Changing a nanobody against a bacterial DUF2958 domain-containing protein

Target sequence: MAKLPALGSTSEIRDPIVQVKWFTPDSNWTWWVIEYDPESHIGYGLVHGLEQEFGTFYLDEVEEIRGSLGLPVERDLQFDPQPVSQVMNRA

Starting nanobody, numbered sequentially along the chain: QVQLQESGGGLVQAGGSLRLSCAASGRTDSLNAMGWFRQAPGKEREFVAAVYVLYGLTYYADSVKGRFTISRDNAKNTVFLQMNSLKPEDTAVYYCAGSVSNRYPATEEQYTYWGKGTQVTVSS

Co-folded model of the target and the binder:
Amino acid sequence: MAKLPALGSTSEIRDPIVQVKWFTPDSNWTWWVIEYDPESHIGYGLVHGLEQEFGTFYLDEVEEIRGSLGLPVERDLQFDPQPVSQVMNRA
Amino acid sequence: QVQLQESGGGLVQAGGSLRLSCAASGRTDSLNAMGWFRQAPGKEREFVAAVYVLYGLTYYADSVKGRFTISRDNAKNTVFLQMNSLKPEDTAVYYCAGSVSNRYPATEEQYTYWGKGTQVTVSS
């Protein structure tokens, strides 16, 4: 994860920018990453799974996830940064 | 500068329902979240429910999930707490709160604005 906003740095922005999209290619989970700390490996963003929730997540745990075909989480290399409101309720 | 005014509290029998309202006025465009907290006598104030103003996402304390529903009227900057299947342990002063932060809204420290509270009493 390159230079993303630090944890907490977008806390008073009404509609912050999603910087990175991580997703399960063989399942229905997406991490819309807004902030990331490379030392703790903690990210903050919108997590879409059974429901959509804002929260923190530990990247090392995300990297261990495997979907129904045994595939790991992938970074969407074609994702353009955009406001959370533009990705809300997308799968 | 935001003012919050709760209403709808009162006395109700166990198993009954109440609907709380919270009207926000002033610089409400600064709010990212609105929520409800409660404080029973001799206990610390605890999170009940919250909603993100822009996105409509909702959060609930485990103790109220399935019984309480938070909603809002976007046109009037008003949030509601529908409380069903009330229990004596729900007895508390209920506070409306507003936050300028987009952080996880279950954290009391994220909230800048507070109402004066409304008493809810559930008798057995």
């Amino acid at each position: 994860m390159a230079k993303l906003p630090a944890l907490g740095s977008t806390s008073e922005i009404r509609d912050p920018i999603v910087q990175v999209k991580w997703f399960t290619p063989d399942s229905n989970w997406t991490w819309w990453v807004i902030e990331y700390d490379p030392e703790s490996h903690i990210g903050y963003g919108l997590v879409h799974g059974l429901e959509q929730e804002f929260g923190t997540f530990y990247l090392d745990e995300v990297e261990e996830i495997r979907g129904s075909l045994g595939l790991p989480v992938e970074r969407d290399l074609q994702f353009d940064p955009q406001p959370v409101s533009q990705v809300m309720n997308r799968a | 500068q935001v003012q919050l005014q709760e209403s709808g509290g009162g006395l109700v029998q166990a198993g009954g329902s109440l609907r709380l309202s919270c009207a926000a006025s002033g610089r409400t465009d600064s709010l990212n979240a609105m929520g409800w907290f409660r404080q029973a006598p001799g206990k610390e104030r605890e999170f009940v429910a919250a909603v993100y103003v822009l996105y409509g996402l909702t959060y609930y304390a485990d103790s109220v999930k399935g019984r309480f529903t938070i909603s809002r009227d976007n046109a009037k900057n008003t949030v509601f707490l529908q409380m069903n299947s009330l229990k004596p342990e729900d007895t508390a002063v209920y506070y409306c709160a507003g936050s300028v932060s987009n952080r996880y809204p279950a954290t009391e420290e994220q909230y800048t604005y507070w109402g004066k509270g409304t008493q809810v009493t559930v008798s057995s």

The structures here are computed rather than measured, so read every effect on binding as a prediction.

L31I/R103K: keep or toss, binding-wise? In the binder's CDR1, L31 hydrogen-bonds through its backbone to target R14. In CDR3, R103 forms a salt bridge with target E35, hydrogen-bonds to T10 and rests against S11 and Y44.

Prediction: Toss; binding worsens sharply. The binder can no longer be placed reliably. Lysine keeps the charge but may lack arginine's reach and spread of hydrogen-bond donors, though L31I could share the blame.

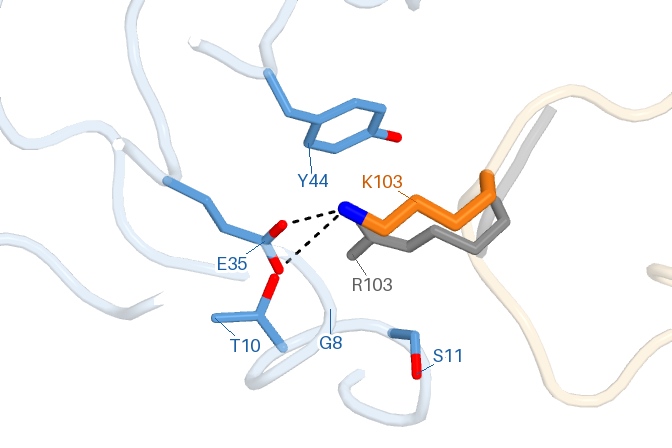
R103K near target T10, S11, E35 and Y44, with the old side chain gray, the new one orange and target residues blue. In every panel, a dashed line is a polar contact in that particular model; the discussion ignores those that don't recur across predictions.

Is N32L likely to be harmful to binding? The binder's N32, in CDR1, lies against target R14.

Prediction: No, likely beneficial. Leucine touches both E12 and R14 of the target, while binder V100 gives up its contact with E12. A nonpolar side chain probably suits the carbon stems of these charged residues. This candidate becomes the best design so far.

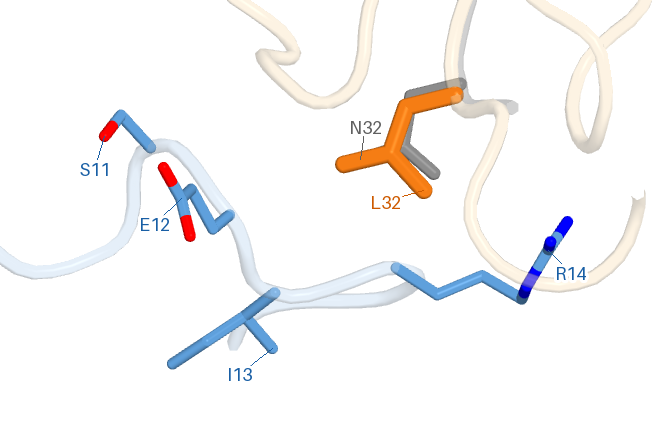
N32L beside target S11, E12, I13 and R14.

What does L31F do to binding? The binder's L31 holds target R14 through a backbone hydrogen bond.

Prediction: It leaves binding about unchanged. Phenylalanine only grazes R14, and the bond is no longer seen, suggesting that it matters little here. L31 stays.

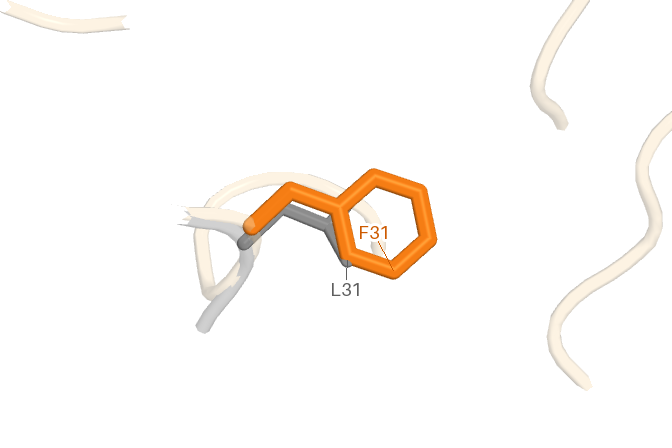
L31F, with no target residue close enough to draw.

If N102F were the only difference from the best design so far, would binding remain the same? In CDR3, the binder's N102 hydrogen-bonds to the backbones of target T10, S11 and I13, and through its own backbone to Y44.

Prediction: No, it would fall steeply. Phenylalanine keeps the Y44 bond and meets target P16 and F54, but the three bonds to the target loop vanish, as does binder R103's bond to T10. Nonpolar contact apparently cannot replace this polar network, so N102 stays.

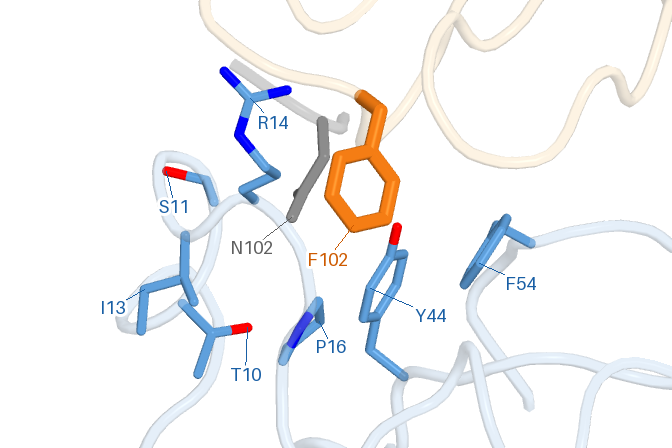
N102F among target T10, S11, I13, P16, Y44 and F54.

How would you sum up the effect of S101Y/N102S on binding? The binder's S101 brushes target S11, while N102 bonds to T10, S11, I13 and Y44.

Prediction: Reduced binding, so both are dropped. Tyrosine reaches target E12, and serine bonds to S11 and Y44 but not to T10 or I13. Serine may be too short to span the loop, although the tyrosine's share is unknown.

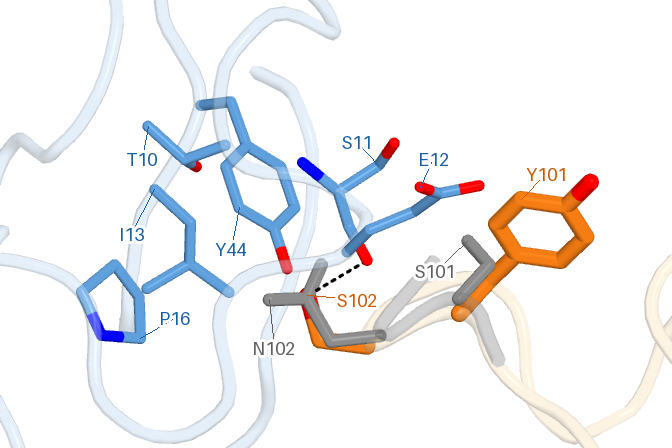
S101Y/N102S near target T10, S11, E12, I13 and Y44.

Y55F/L57P: keep or toss? In CDR2, the binder's Y55 hydrogen-bonds to target D15 and the backbone of R14, and nestles against F54 and the helix residues V84, S85 and M88. Binder L57 touches target F54 and M88.

Prediction: Toss; binding worsens greatly. No dependable bound arrangement emerges. Phenylalanine lacks the hydrogen-bonding hydroxyl and proline may distort CDR2; either could be responsible.

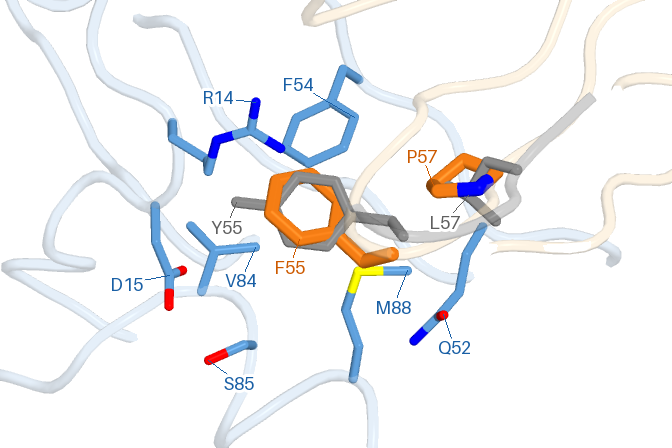
Y55F/L57P near target R14, D15, F54, V84 and M88.

Is Y55K/Y104R likely to harm binding? The binder's Y55 links the target's R14 and D15 to its F54 and helix, whereas Y104, in CDR3, only skims target T56.

Prediction: Yes, likely very harmful, and both are discarded. The binder's position becomes uncertain. Lysine probably cannot fill the ring's largely nonpolar site, and the added positive charge at 104 may contribute.

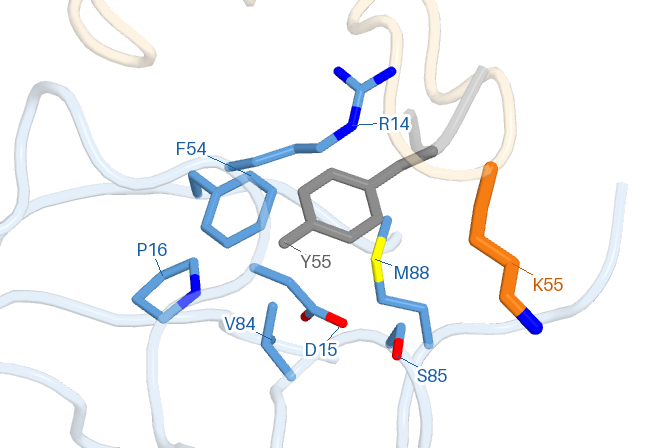
Y55K near target R14, D15, F54, V84 and M88.

What does L31V/Y52L do to binding? The binder's L31 has its backbone bond to target R14, and Y52, in CDR2, leans on target F54.

Prediction: It impairs binding, and neither is kept. Valine hardly reaches R14, while leucine still meets F54. Binder V100 and S101 gain contacts with the target loop, but binder Y59 and N102 lose bonds to target F54 and T10, respectively. The smaller side chains may let the binder shift.

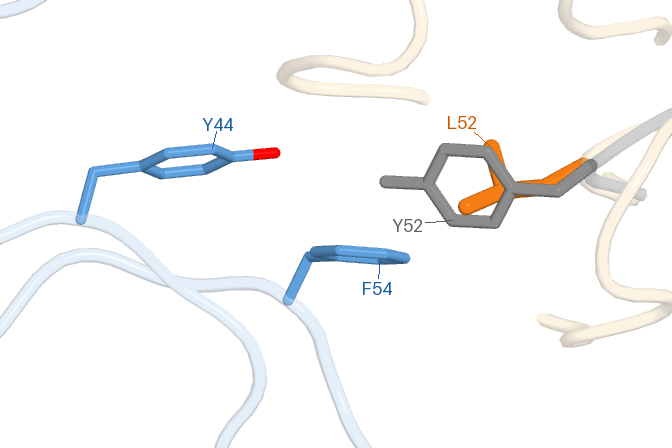
Y52L beside target Y44 and F54.

With S30L as the only difference, would binding remain the same? The binder's S30, in CDR1, makes glancing contact with target R14.

Prediction: Yes, roughly the same. Leucine is just as peripheral, and binder L57 slips off target M88 at no apparent cost. The change is not adopted.

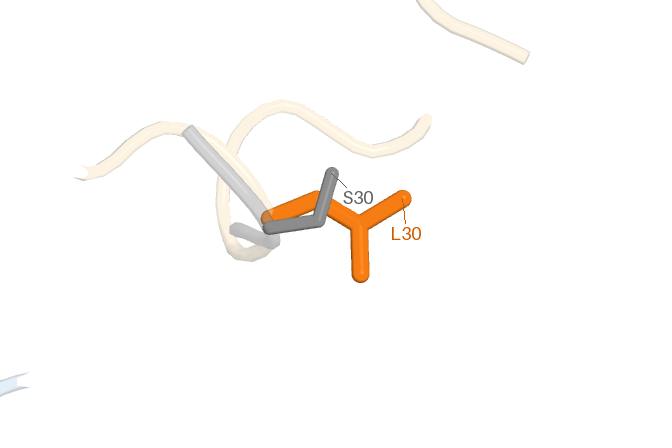
S30L, with no target residue near enough to show.

What is the binding consequence of Y52D/Y59M? Both binder tyrosines are in CDR2: Y52 rests on target F54, and Y59 hydrogen-bonds to that residue's backbone.

Prediction: Greatly reduced binding, so both are rejected. The complex cannot be modelled with confidence. One plausible cause is that a short, charged aspartate makes a poor partner for a phenyl ring, though the methionine's effect cannot be separated.

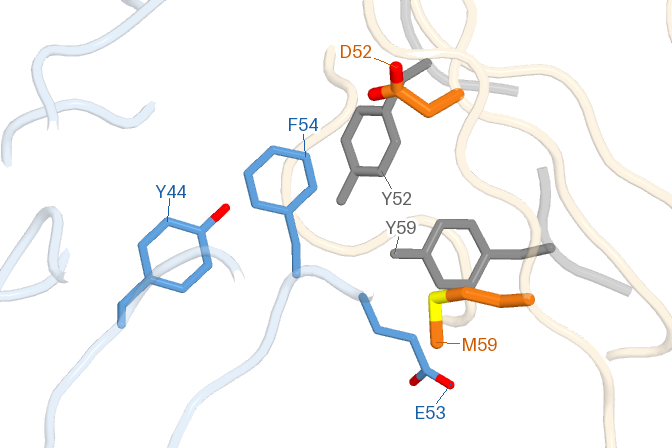
Y52D/Y59M near target Y44, E53 and F54.

Y59K/Y104E: keep or toss? The binder's Y59 bonds to the backbone of target F54, and Y104 lightly touches target T56.

Prediction: Keep; binding improves. Neither new residue makes a lasting contact with the target, and binder N102 loses its bond to T10, so the contacts do not explain the gain. Both tyrosines seem dispensable, and the pair joins N32L in the best design so far.

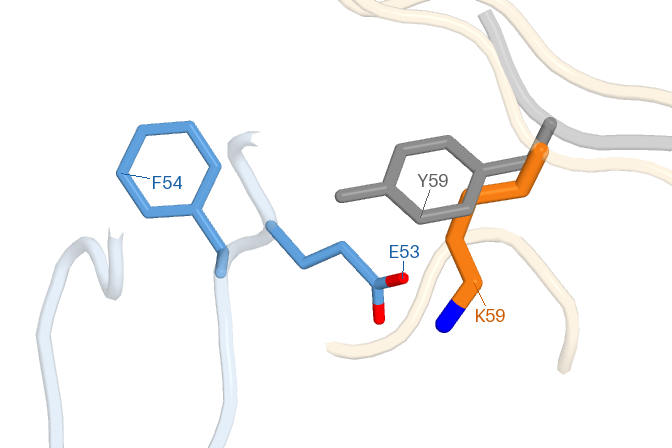
Y59K beside target E53 and F54.

Is Y52W/R103V likely to be harmful? The binder's Y52 sits against target F54, while R103 pairs with E35 and lies along S11 and Y44.

Prediction: Yes, likely severely harmful. Tryptophan still meets target F54, but valine touches only S11. Losing the salt bridge and the Y44 contact is the likeliest cause, though the larger ring may also fit poorly. Neither change is carried forward.

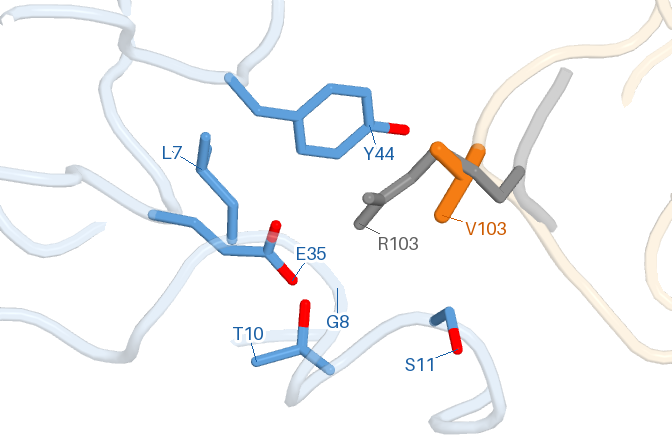
R103V near target T10, S11, E35 and Y44.

What does Y52F/L57T do to binding? The binder's Y52 and L57 both press on target F54, and L57 also reaches M88.

Prediction: It impairs binding heavily, and both are set aside. Neither replacement stays in touch with the target. The smaller, more polar threonine may uncover the nonpolar patch, and the tyrosine's hydroxyl may have helped position its ring.

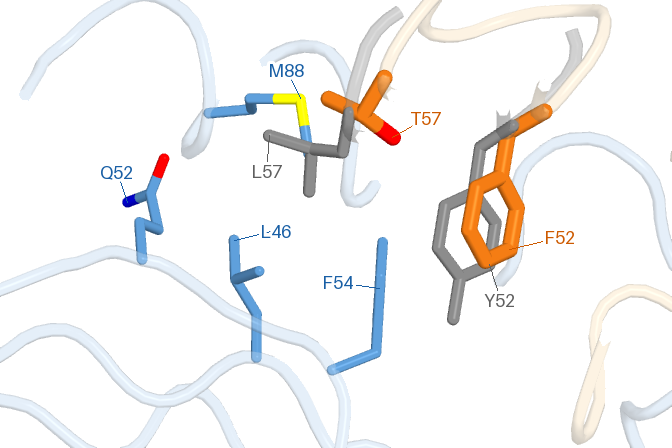
Y52F/L57T near target L46, Q52, F54 and M88.

If V53G/V100I were the only difference, would binding hold steady? The binder's V53, in CDR2, grazes target R14, and V100, in CDR3, grazes S11 and E12.

Prediction: No, it would drop sharply, so both valines stay. No trustworthy placement is found, which such faint contacts do not explain. Glycine may loosen CDR2, or isoleucine may crowd its neighbours.

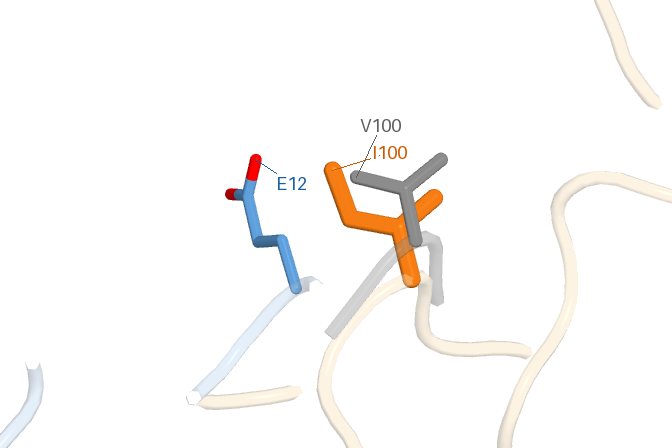
V100I beside target E12.

How does Q110K affect binding overall? The binder's Q110, in CDR3, has no persistent contact with the target.

Prediction: Essentially unaltered binding. Lysine also stays clear of the target, probably too far away for its charge to matter. Q110 is retained.

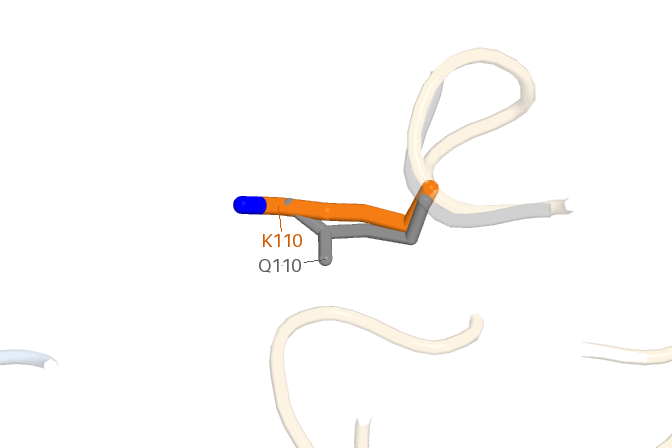
Q110K, with no target residue within drawing range.

A33I/A106G: keep or toss? Neither the binder's A33, in CDR1, nor its A106, in CDR3, holds any regular contact with the target.

Prediction: Keep; binding improves. The new residues also stay off the target, but binder N102 regains its bond to the T10 backbone and R103 gains one to Y44. The pair may act indirectly by settling CDR3, and neither change can be credited alone.

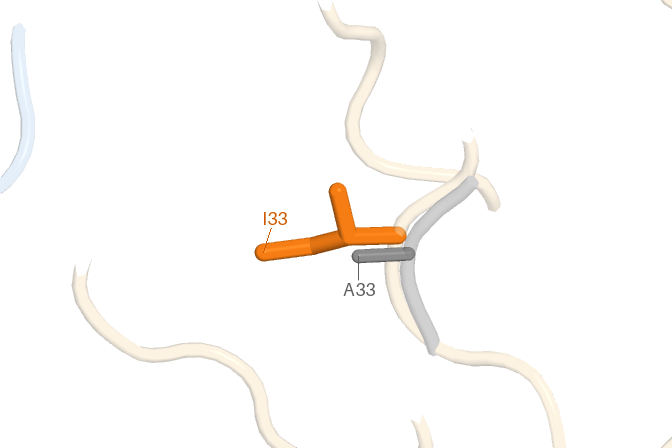
A33I, with no target residue close enough to appear.

The best design overall carries N32L/A33I/Y59K/Y104E/A106G. Its modelled interface is confident, and it is predicted to bind far better than the start.

Final sequence: QVQLQESGGGLVQAGGSLRLSCAASGRTDSLLIMGWFRQAPGKEREFVAAVYVLYGLTKYADSVKGRFTISRDNAKNTVFLQMNSLKPEDTAVYYCAGSVSNREPGTEEQYTYWGKGTQVTVSS

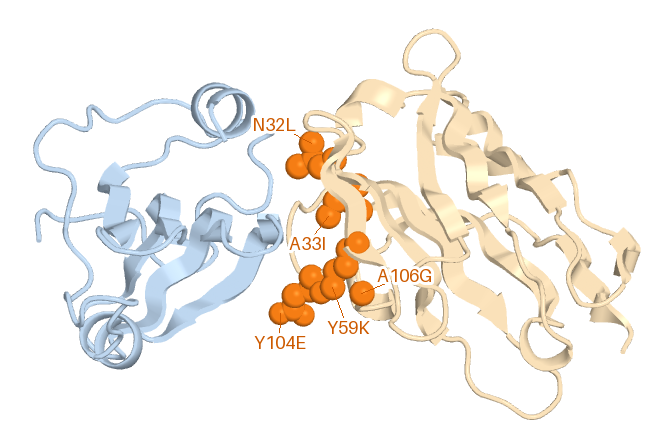
The whole final complex, with the target pale blue, the binder pale orange and side chains that differ from the start as orange spheres.

Against this target, the predictions favor a polar grip from CDR3. Asparagine at binder position 102 bonds to the backbone of target T10, S11 and I13, and arginine at 103 pairs with target E35 while bonding to T10 and Y44. Nearby, they favor leucine at binder position 32, lying across target E12 and R14.

In CDR2, they favor keeping Y52 and L57 against target F54, with binder Y55 offering its ring to the target's F54 and helix and its hydroxyl to R14 and D15. That evidence, like the evidence for R103, comes from paired changes. The binder's L54 also rests on target R14 and D15 but is never varied.

The predictions argue against a bulky nonpolar residue at binder position 102, removing the charge at 103, or placing charges at 52 and 55. Binder positions 30, 31 and 110 each tolerate the single change tried. Residues with little contact still deserve care, since the pairs at 59 and 104 and at 33 and 106 improve predicted binding, while the pair at 53 and 100 sharply reduces it.